# Side-chain replacements in an antibody Fv modelled against a GNAT acetyltransferase

The starting design is an antibody Fv that sits across helices and loops of its target, a GNAT family N-acetyltransferase from the Terrabacteria group. None of these binders has been made or assayed, and all structures and binding effects are predictions.

Target: MISRFLADESYWAEGRPRDLVERSIANSLNLGLYEDDRQLGFARVVTDRATFAWICDVLILSEARGKGLGTWLMECVIDHPDLHGLRRFMLVTRDAHEVYRRVGFTELPYPSRIMVRQDRSTSG

Starting design: VH: EVQLQQSGTVLARPGASVKMSCEASGYDFTALYFHWVKQRPGQGLEWIGAIRGRSGRTSYIQKFKGKAKLTAVTSTTSVYMELSSLTNEDSAVYYCTLQDFVEQQFYWGQGTLVTVSA VL: EIVLTQSPVTLSVTPGDSVSLSCRASRDDMLAIHWFQQTSHESPRLLIKYNNKLNSGIPSRFSGSGSGTDFTLSINSVETEDFGMYFCQQSGLRPKTFGGGTKLEIK

A model of the two together, with the target as the first chain:
């Protein structure tokens, strides 16, 4: 179950109510990475399937890391049929920059053009 | 370390087809997009299209849809471009290229000269 | 599709001159512009990547600048090996496009 995977093993899902996790999944394009019947990874994409995609929650189980699976999962995301022709893919990463560079992401050429409004009462 | 080796010069007649190759070495063939670029003598560079080594998924600029066909063969780490219904406007050097986003480098094959004449 | 317009088409200079080559994009789309040199009948050579980053092994007399729709390649004190064609390119998942080129030739 994707909710158990996110809630139990995701650092950015920690502390989130289950109903919020389920709602976010229901309103996103989701990809699961499996070995036989065991889920090894998960990616969640917020998108209108027409203009842009925001890559959220990209997770690989800790025992499955170091095998190029994160890169492969991202290849599946950018090649997904519903995401063809999008003007822009975007994401936030703390420490996985090289994984995303391997599939064509770069740092913003004009960072000051991206603005954020944050609610400091929620951690994220 | 990454090398792109292209097939040799092609002499062709109008109306024929030609298939040229680009063999990649020194890199993970299945992880990348390979691009094809046309250059007529004394002129600029024109992007034709791209193919992903793993999936074989292609994209083309509109001008080359139906004209160019890209394929990939994982077992020989090669990509191919077939040009159909040749005219003298197709006489050009054709490059295969690869962008390495991690090392921020561009790799170019040596080019394949295609000459179309009656 | 992003159209890149390079100017001038031809630039005739004497070695030692400093020059600037222009690349103008048809719209501002947070572009990453790369500059290539092509001398004689060889494959293009990367000079400047991502607007202003000098590629390894390229002499420091080359530099890139610009943002939005207007991008520039500068060469301080042109040397004899610098004559040839210069192309700008934008890259991404959308179809890549090249400028029409600027020919740098000896006066």
């Amino acid at each position: 179950m994707i909710s158990r995977f996110l809630a139990d093993e995701s650092y950015w899902a920690e502390g989130r109510p289950r109903d919020l996790v389920e709602r976010s999944i229901a309103n996103s394009l989701n990809l699961g990475l499996y070995e036989d019947d065991r889920q090894l990874g998960f990616a969640r994409v917020v998108t209108d399937r027409a203009t842009f995609a925001w890559i959220c929650d990209v997770l690989i189980l800790s025992e499955a890391r170091g095998k190029g699976l994160g890169t492969w999962l991202m290849e599946c995301v950018i090649d997904h049929p519903d995401l063809h022709g999008l003007r822009r893919f975007m994401l936030v990463t703390r420490d996985a920059h090289e994984v995303y560079r391997r599939v064509g992401f770069t740092e913003l050429p004009y960072p000051s053009r991206i603005m954020v409004r944050q609610d400091r009462s929620t951690s994220g | 370390e990454v090398q792109l080796q292209q097939s040799g010069t092609v002499l062709a007649r109008p109306g024929a087809s030609v298939k040229m190759s680009c063999e990649a070495s020194g890199y993970d063939f299945t992880a990348l997009y390979f691009h094809w670029v046309k250059q007529r003598p004394g002129q600029g560079l024109e992007w034709i299209g791209a193919i992903r080594g793993r999936s074989g998924r292609t994209s083309y600029i509109q001008k080359f849809k139906g004209k160019a066909k890209l394929t990939a063969v994982t077992s020989t780490t090669s990509v191919y471009m077939e040009l159909s219904s040749l005219t003298n406007e197709d006489s050009a050097v054709y490059y295969c290229t690869l962008q390495d986003f991690v090392e921020q480098q561009f790799y170019w094959g040596q080019g394949t000269l295609v000459t179309v004449s009656a | 599709e992003i159209v890149l317009t390079q100017s001038p088409v031809t630039l005739s200079v004497t070695p030692g001159d400093s020059v600037s080559l222009s690349c103008r994009a048809s719209r501002d789309d947070m572009l990453a512009i790369h500059w290539f040199q092509q001398t004689s009948h060889e494959s293009p050579r990367l000079l400047i990547k991502y607007n202003n980053k000098l590629n390894s092994g390229i002499p420091s007399r080359f530099s890139g600048s610009g943002s939005g729709t207007d991008f520039t390649l500068s060469i301080n004190s042109v040397e004899t090996e610098d004559f040839g064609m210069y192309f700008c390119q934008q890259s991404g998942l959308r179809p890549k496009t090249f400028g029409g080129g600027t020919k740098l030739e000896i006066k």

Numbering is sequential along each chain. Binder residues are labelled heavy or light, and unlabelled residues belong to the target.

Heavy R52, R54 and R57 in CDR-H2 form salt bridges to an acidic patch, target E75 and D79. Light D28 and D29 in CDR-L1 pair with a basic patch, target R87, R88 and R113. Heavy F101 and V102 in CDR-H3 rest on the target stretch from E98 to G104. Each variant is built on and compared with the incumbent, the best design so far.

## Heavy R52H+V102L, light D29S+L31R

Heavy R52 bridges to E75 and D79, and heavy V102 contacts E98, R101 and R102. Light D29 pairs with R87 and R88, while light L31 grazes P109 and Y110. The variant is predicted to weaken binding. It cannot be placed reliably, so the cost of removing charges at both patches is only an inference.

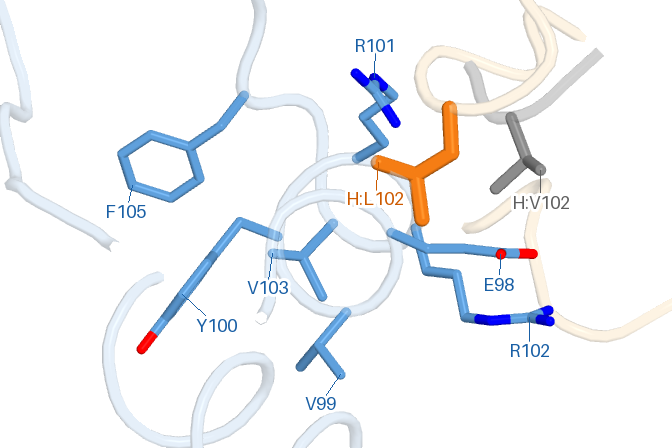
Heavy V102L is overlaid on the incumbent's pose near target E98, R101 and R102, with the old side chain gray, the new orange and the target blue. The close-ups each come from a single predicted structure, whose polar contacts are dashed; some don't hold up in repeat predictions, and the text doesn't count them.

## Heavy R57V, light Y50G+R94W

Heavy R57 pairs with D79 and hydrogen-bonds to H84, light Y50 rests on T106, and light R94 lies against R87. The calculation favors this variant, which becomes the incumbent. Heavy V57 packs against D79, while neither new light residue holds a steady contact. Relief of repulsion with R87 may outweigh the loss of salt bridges, including that between heavy R52 and E75.

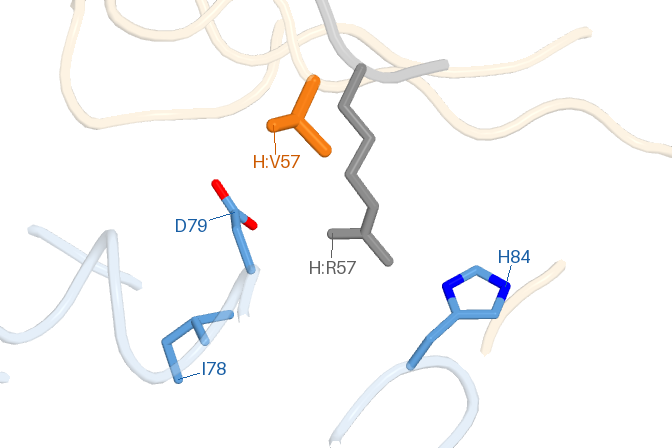
Heavy R57V is shown with target I78, D79 and H84.

## Heavy A31Y+R52N+V102W, light N51Y

Heavy A31 touches E75, heavy R52 pairs with D79, heavy V102 contacts E98, R101 and R102, and light N51 brushes Y110. This variant is expected to be a much weaker binder. No dependable pose emerges, but the bulky aromatics may crowd the interface, and asparagine cannot keep the salt bridge.

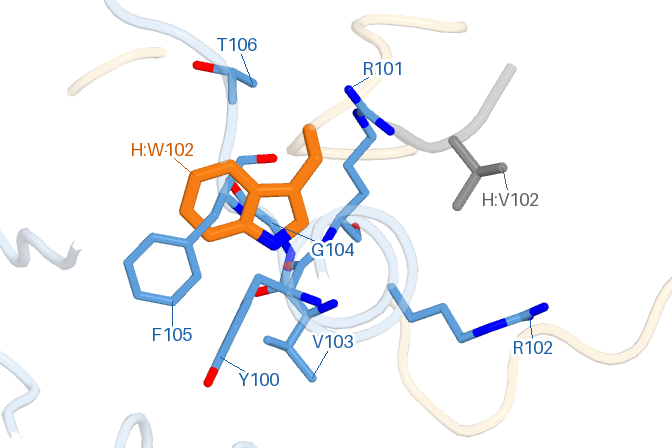
Heavy V102W is overlaid on the incumbent's pose near target R101, R102 and G104.

## Heavy A31D+R52Y+V57N+F101S

Heavy A31, R52 and V57 cover the acidic patch, and heavy F101 lies on R101, G104 and T106. The combination is predicted to be strongly deleterious. Its placement is uncertain. Adding an acid beside E75 while removing a positive charge and an aromatic ring plausibly harms both charge pairing and packing.

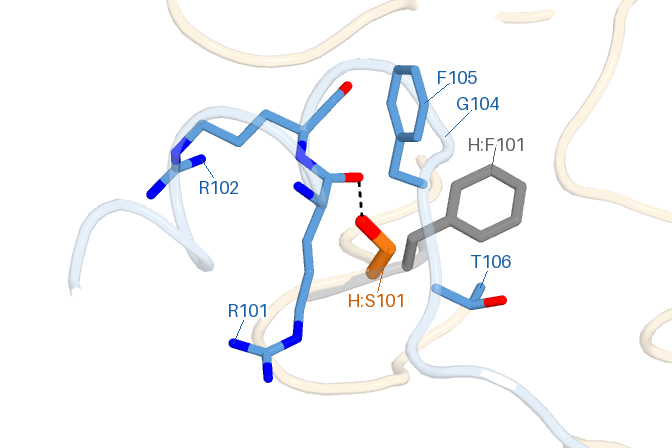
Heavy F101S is shown with target R101, G104 and T106.

## Heavy A31Y+S55N, light D28W+L31I

Heavy A31 contacts E75 and heavy S55 skims D79. Light D28 bridges to R113, and light L31 makes a backbone hydrogen bond with Y110. By the model, the variant is far less likely to bind. Without a trustworthy pose, the lost acid and the added aromatic bulk remain only candidate causes.

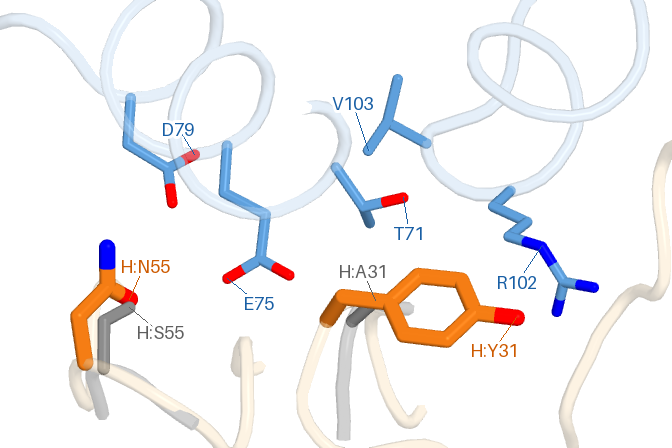
Heavy A31Y+S55N is overlaid on the incumbent's pose near target E75, D79 and R102.

## Heavy A31T, light A32V+G50Y+P95S

Heavy A31 touches E75, light A32 just reaches P109, and light G50 and P95 lack stable contacts. The replacements are predicted to be beneficial and are carried forward. Light V32 now packs against P109, and light W94 gains H84, although heavy F101 loses R101 and T106. The restored light Y50 only grazes T106, and heavy T31 and light S95 hold no steady contact. Closer nonpolar packing on P109 is a plausible contributor.

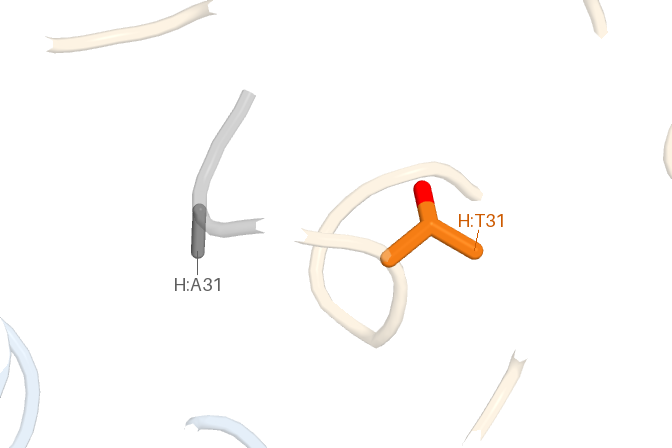
Heavy A31T is shown with the old binder overlaid on the new pose and no target residue close enough to draw.

## Heavy R52N, light V32A+W94R+K96A

Heavy R52 now bridges to both E75 and D79. Light V32 contacts P109, light W94 contacts H84, and light K96 has no steady partner. The calculation disfavors this variant. Heavy N52 hydrogen-bonds to D79, and light R94 reaches D79 and the I78 backbone, but light A32 loses P109. The new polar contacts apparently do not repay the lost packing and salt bridges.

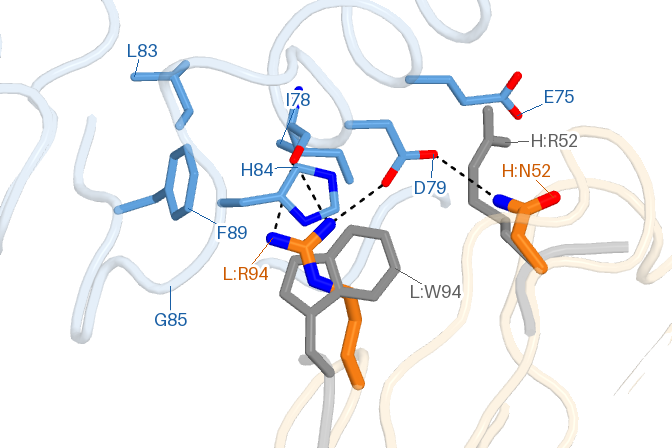
Light W94R and heavy R52N are shown with target E75, I78, D79 and H84.

## Heavy V57Y+F101T, light D29N

Heavy V57 rests on D79, heavy F101 rests on G104, and light D29 pairs with R87 and R88. A weaker binder is expected. Heavy Y57 adds H84 and heavy T101 hydrogen-bonds to the R101 backbone, but light N29 makes only a hydrogen bond to R87. Neutralizing the acid probably costs more than these additions return.

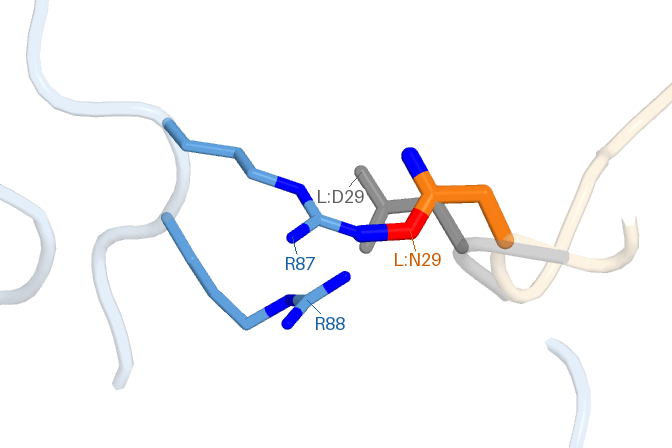
Light D29N is shown with target R87 and R88.

## Heavy L32Y+F101V, light L31W+Y50A

Heavy L32 brushes R102 and heavy F101 contacts G104. Light L31 has a backbone hydrogen bond with Y110, and light Y50 grazes T106. The set is predicted to be deleterious. Heavy V101 keeps G104, but light W31 loses the hydrogen bond. Light D29 also loses its bridge to R88, and light M30 its packing there, suggesting that tryptophan disturbs CDR-L1.

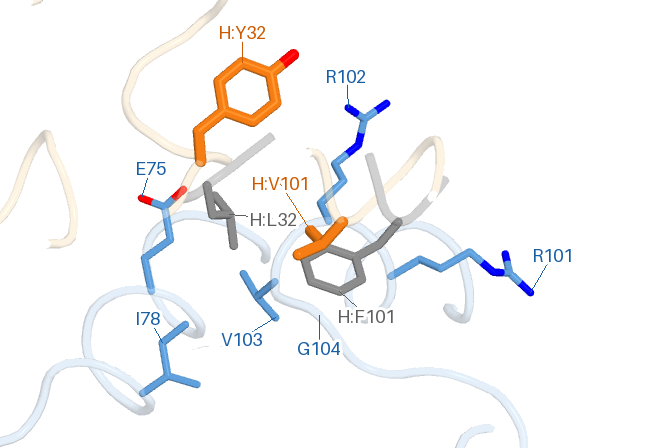
Heavy F101V+L32Y is shown with target R101, R102 and G104.

## Heavy R52K+S59V, light L93Q

Heavy R52 spans E75 and D79, heavy S59 skims H84, and light L93 lies against I78. The model rates this variant less likely to bind. Heavy K52 bridges only to D79, and light Q93 trades I78 for a hydrogen bond to the V103 backbone. Lysine may substitute poorly for arginine's broad guanidinium group, or the lost hydrophobic contact may matter.

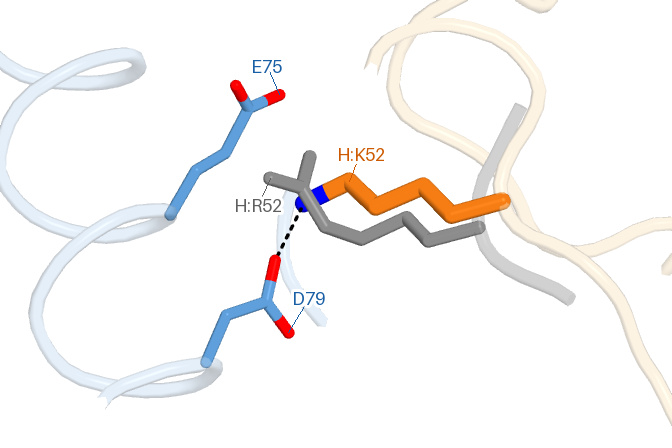
Heavy R52K is shown with target E75 and D79.

## Heavy D28T+L32P+F101Y, light V32G

Heavy D28 has no stable contact, heavy L32 grazes R102, heavy F101 touches G104, and light V32 touches P109. Together the replacements are predicted to weaken binding. Heavy Y101 retains G104, but light G32 loses P109 and light D29 loses its salt bridges. Although light L31 picks up T106 and P109, glycine may loosen the loop.

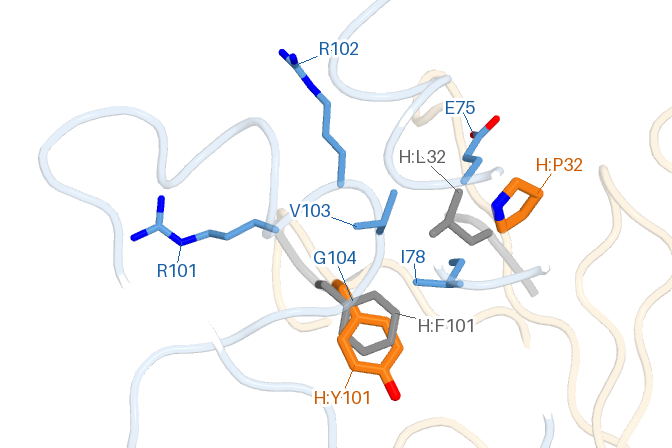
Heavy F101Y+L32P is shown with target R101, R102 and G104.

## Heavy Y33H+S55N, light M30L+V32G

Heavy Y33 brushes I78 and D79, and heavy S55 hydrogen-bonds to D79. Light M30 lies among R88, Y110 and R113, with light V32 on P109. This variant is disfavored by the calculation. The pose shifts, light L30 exchanges Y110 for L108 and I114, and heavy N55 loses the hydrogen bond. CDR-L1 gives up its backbone bonds to R88 and Y110 while gaining one to R113, which suggests a less suitable seating.

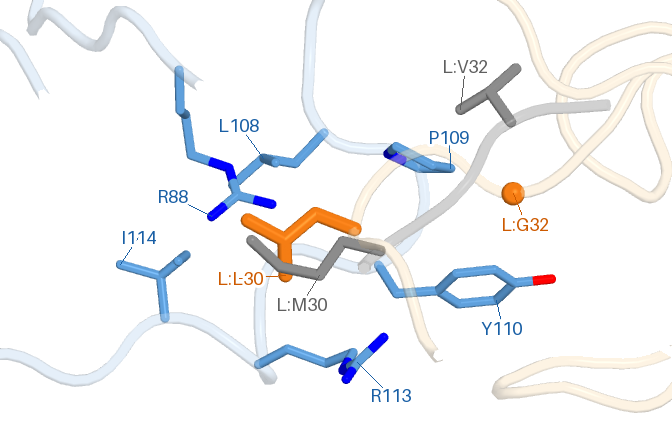
Light M30L+V32G is shown with target R88, P109, Y110 and R113.

## Heavy R52M+R54K+S59Y

Heavy R52 pairs with E75 and D79, heavy R54 pairs with E75, and heavy S59 just reaches H84. The result is expected to be a weaker binder. Heavy K54 keeps its bridge and heavy Y59 rests on H84, while heavy M52 preserves packing without charge. Shape alone therefore seems insufficient at heavy position 52.

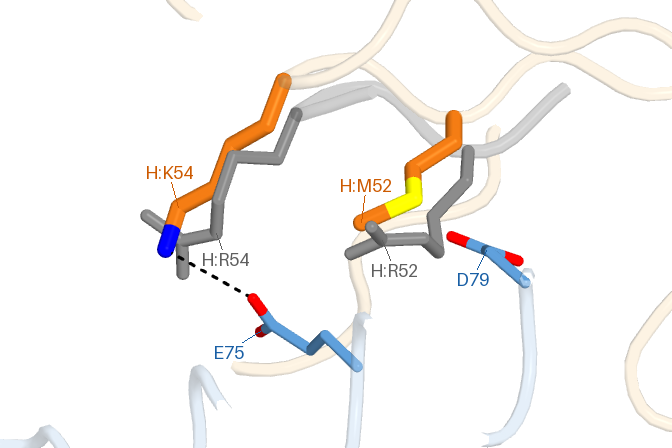
Heavy R52M+R54K is shown with target E75 and D79.

## Heavy R52Y+V57Y, light D29E+N51V

Heavy R52 and V57 engage the acidic patch, light D29 pairs with R87 and R88, and light N51 hydrogen-bonds to Y110. The calculation strongly disfavors the variant. No reliable pose is available to explain this, though two tyrosines in CDR-H2, one displacing the arginine, are a plausible cause.

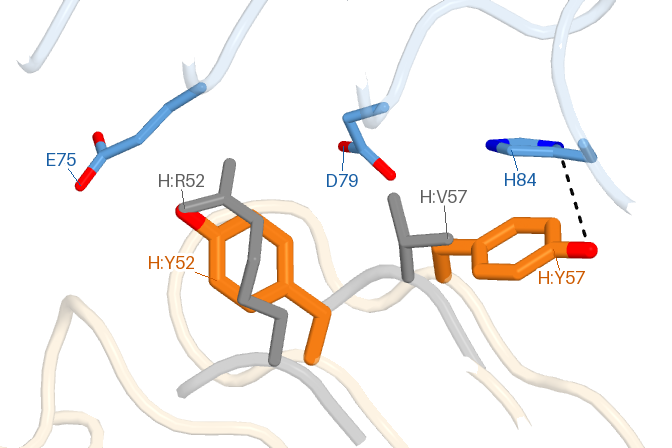
Heavy R52Y+V57Y is shown with target E75, D79 and H84.

## Heavy L32P+Y33F, light D29E+I33V

Heavy L32 grazes R102, and heavy Y33 grazes I78 and D79. Light D29 bridges to R87 and R88, while light I33 has no steady partner. The variant is predicted to strengthen binding and becomes the incumbent. Light E29 keeps the bridges and backbone bond and adds packing against R87, and the other new residues contact little or nothing. Heavy T31 gains a hydrogen bond to E75, and light W94 gains I78 and F89. The longer acid may help, as may indirect settling of the loops.

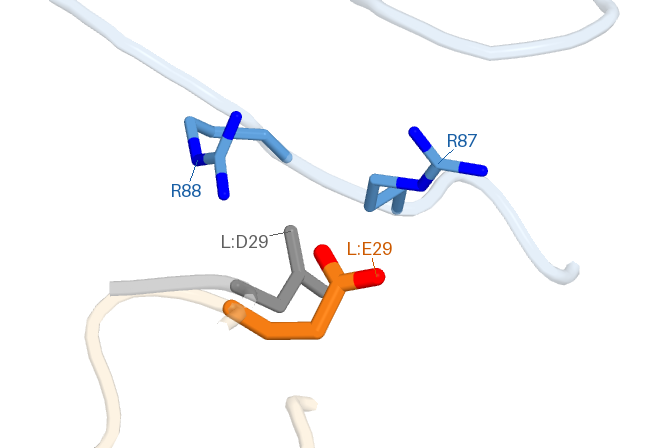
Light D29E is shown with target R87 and R88.

## What the target wants from a binder

The best design overall carries heavy A31T+L32P+Y33F+R57V and light D29E+A32V+I33V+R94W+P95S. It is expected to be a much stronger binder than the start, with moderate confidence in its modelled interface.

Final design: VH: EVQLQQSGTVLARPGASVKMSCEASGYDFTTPFFHWVKQRPGQGLEWIGAIRGRSGVTSYIQKFKGKAKLTAVTSTTSVYMELSSLTNEDSAVYYCTLQDFVEQQFYWGQGTLVTVSA VL: EIVLTQSPVTLSVTPGDSVSLSCRASRDEMLVVHWFQQTSHESPRLLIKYNNKLNSGIPSRFSGSGSGTDFTLSINSVETEDFGMYFCQQSGLWSKTFGGGTKLEIK

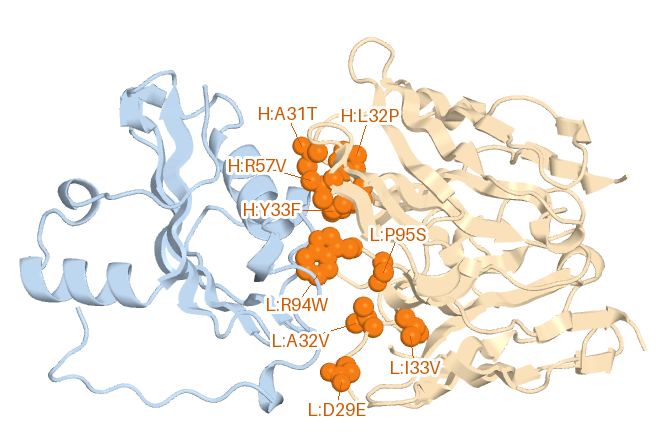
The final complex is shown with the target pale blue, the binder pale orange and side chains that differ from the start as orange spheres.

No replacement is tested alone, so individual preferences are inferred. The predictions favor complementary charge at both patches. Target E75 and D79 suit arginines at heavy 52 and 54, supported by small hydroxyl side chains at heavy 31 and 55 and valine at heavy 57. Target R87, R88 and R113 suit acids at light 28 and 29.

The predictions also favor nonpolar packing, with light M30 against R88 and Y110, light V32 on P109, and light L93 and W94 around target I78 and F89. Heavy F101 and V102 cover target R101, R102 and G104.

Changes to avoid are those seen only in disfavored variants: replacing heavy R52 (even with lysine) or heavy F101, enlarging heavy V102, placing tyrosine or aspartate at heavy 31, neutralizing the CDR-L1 acids, and putting glycine at light 32.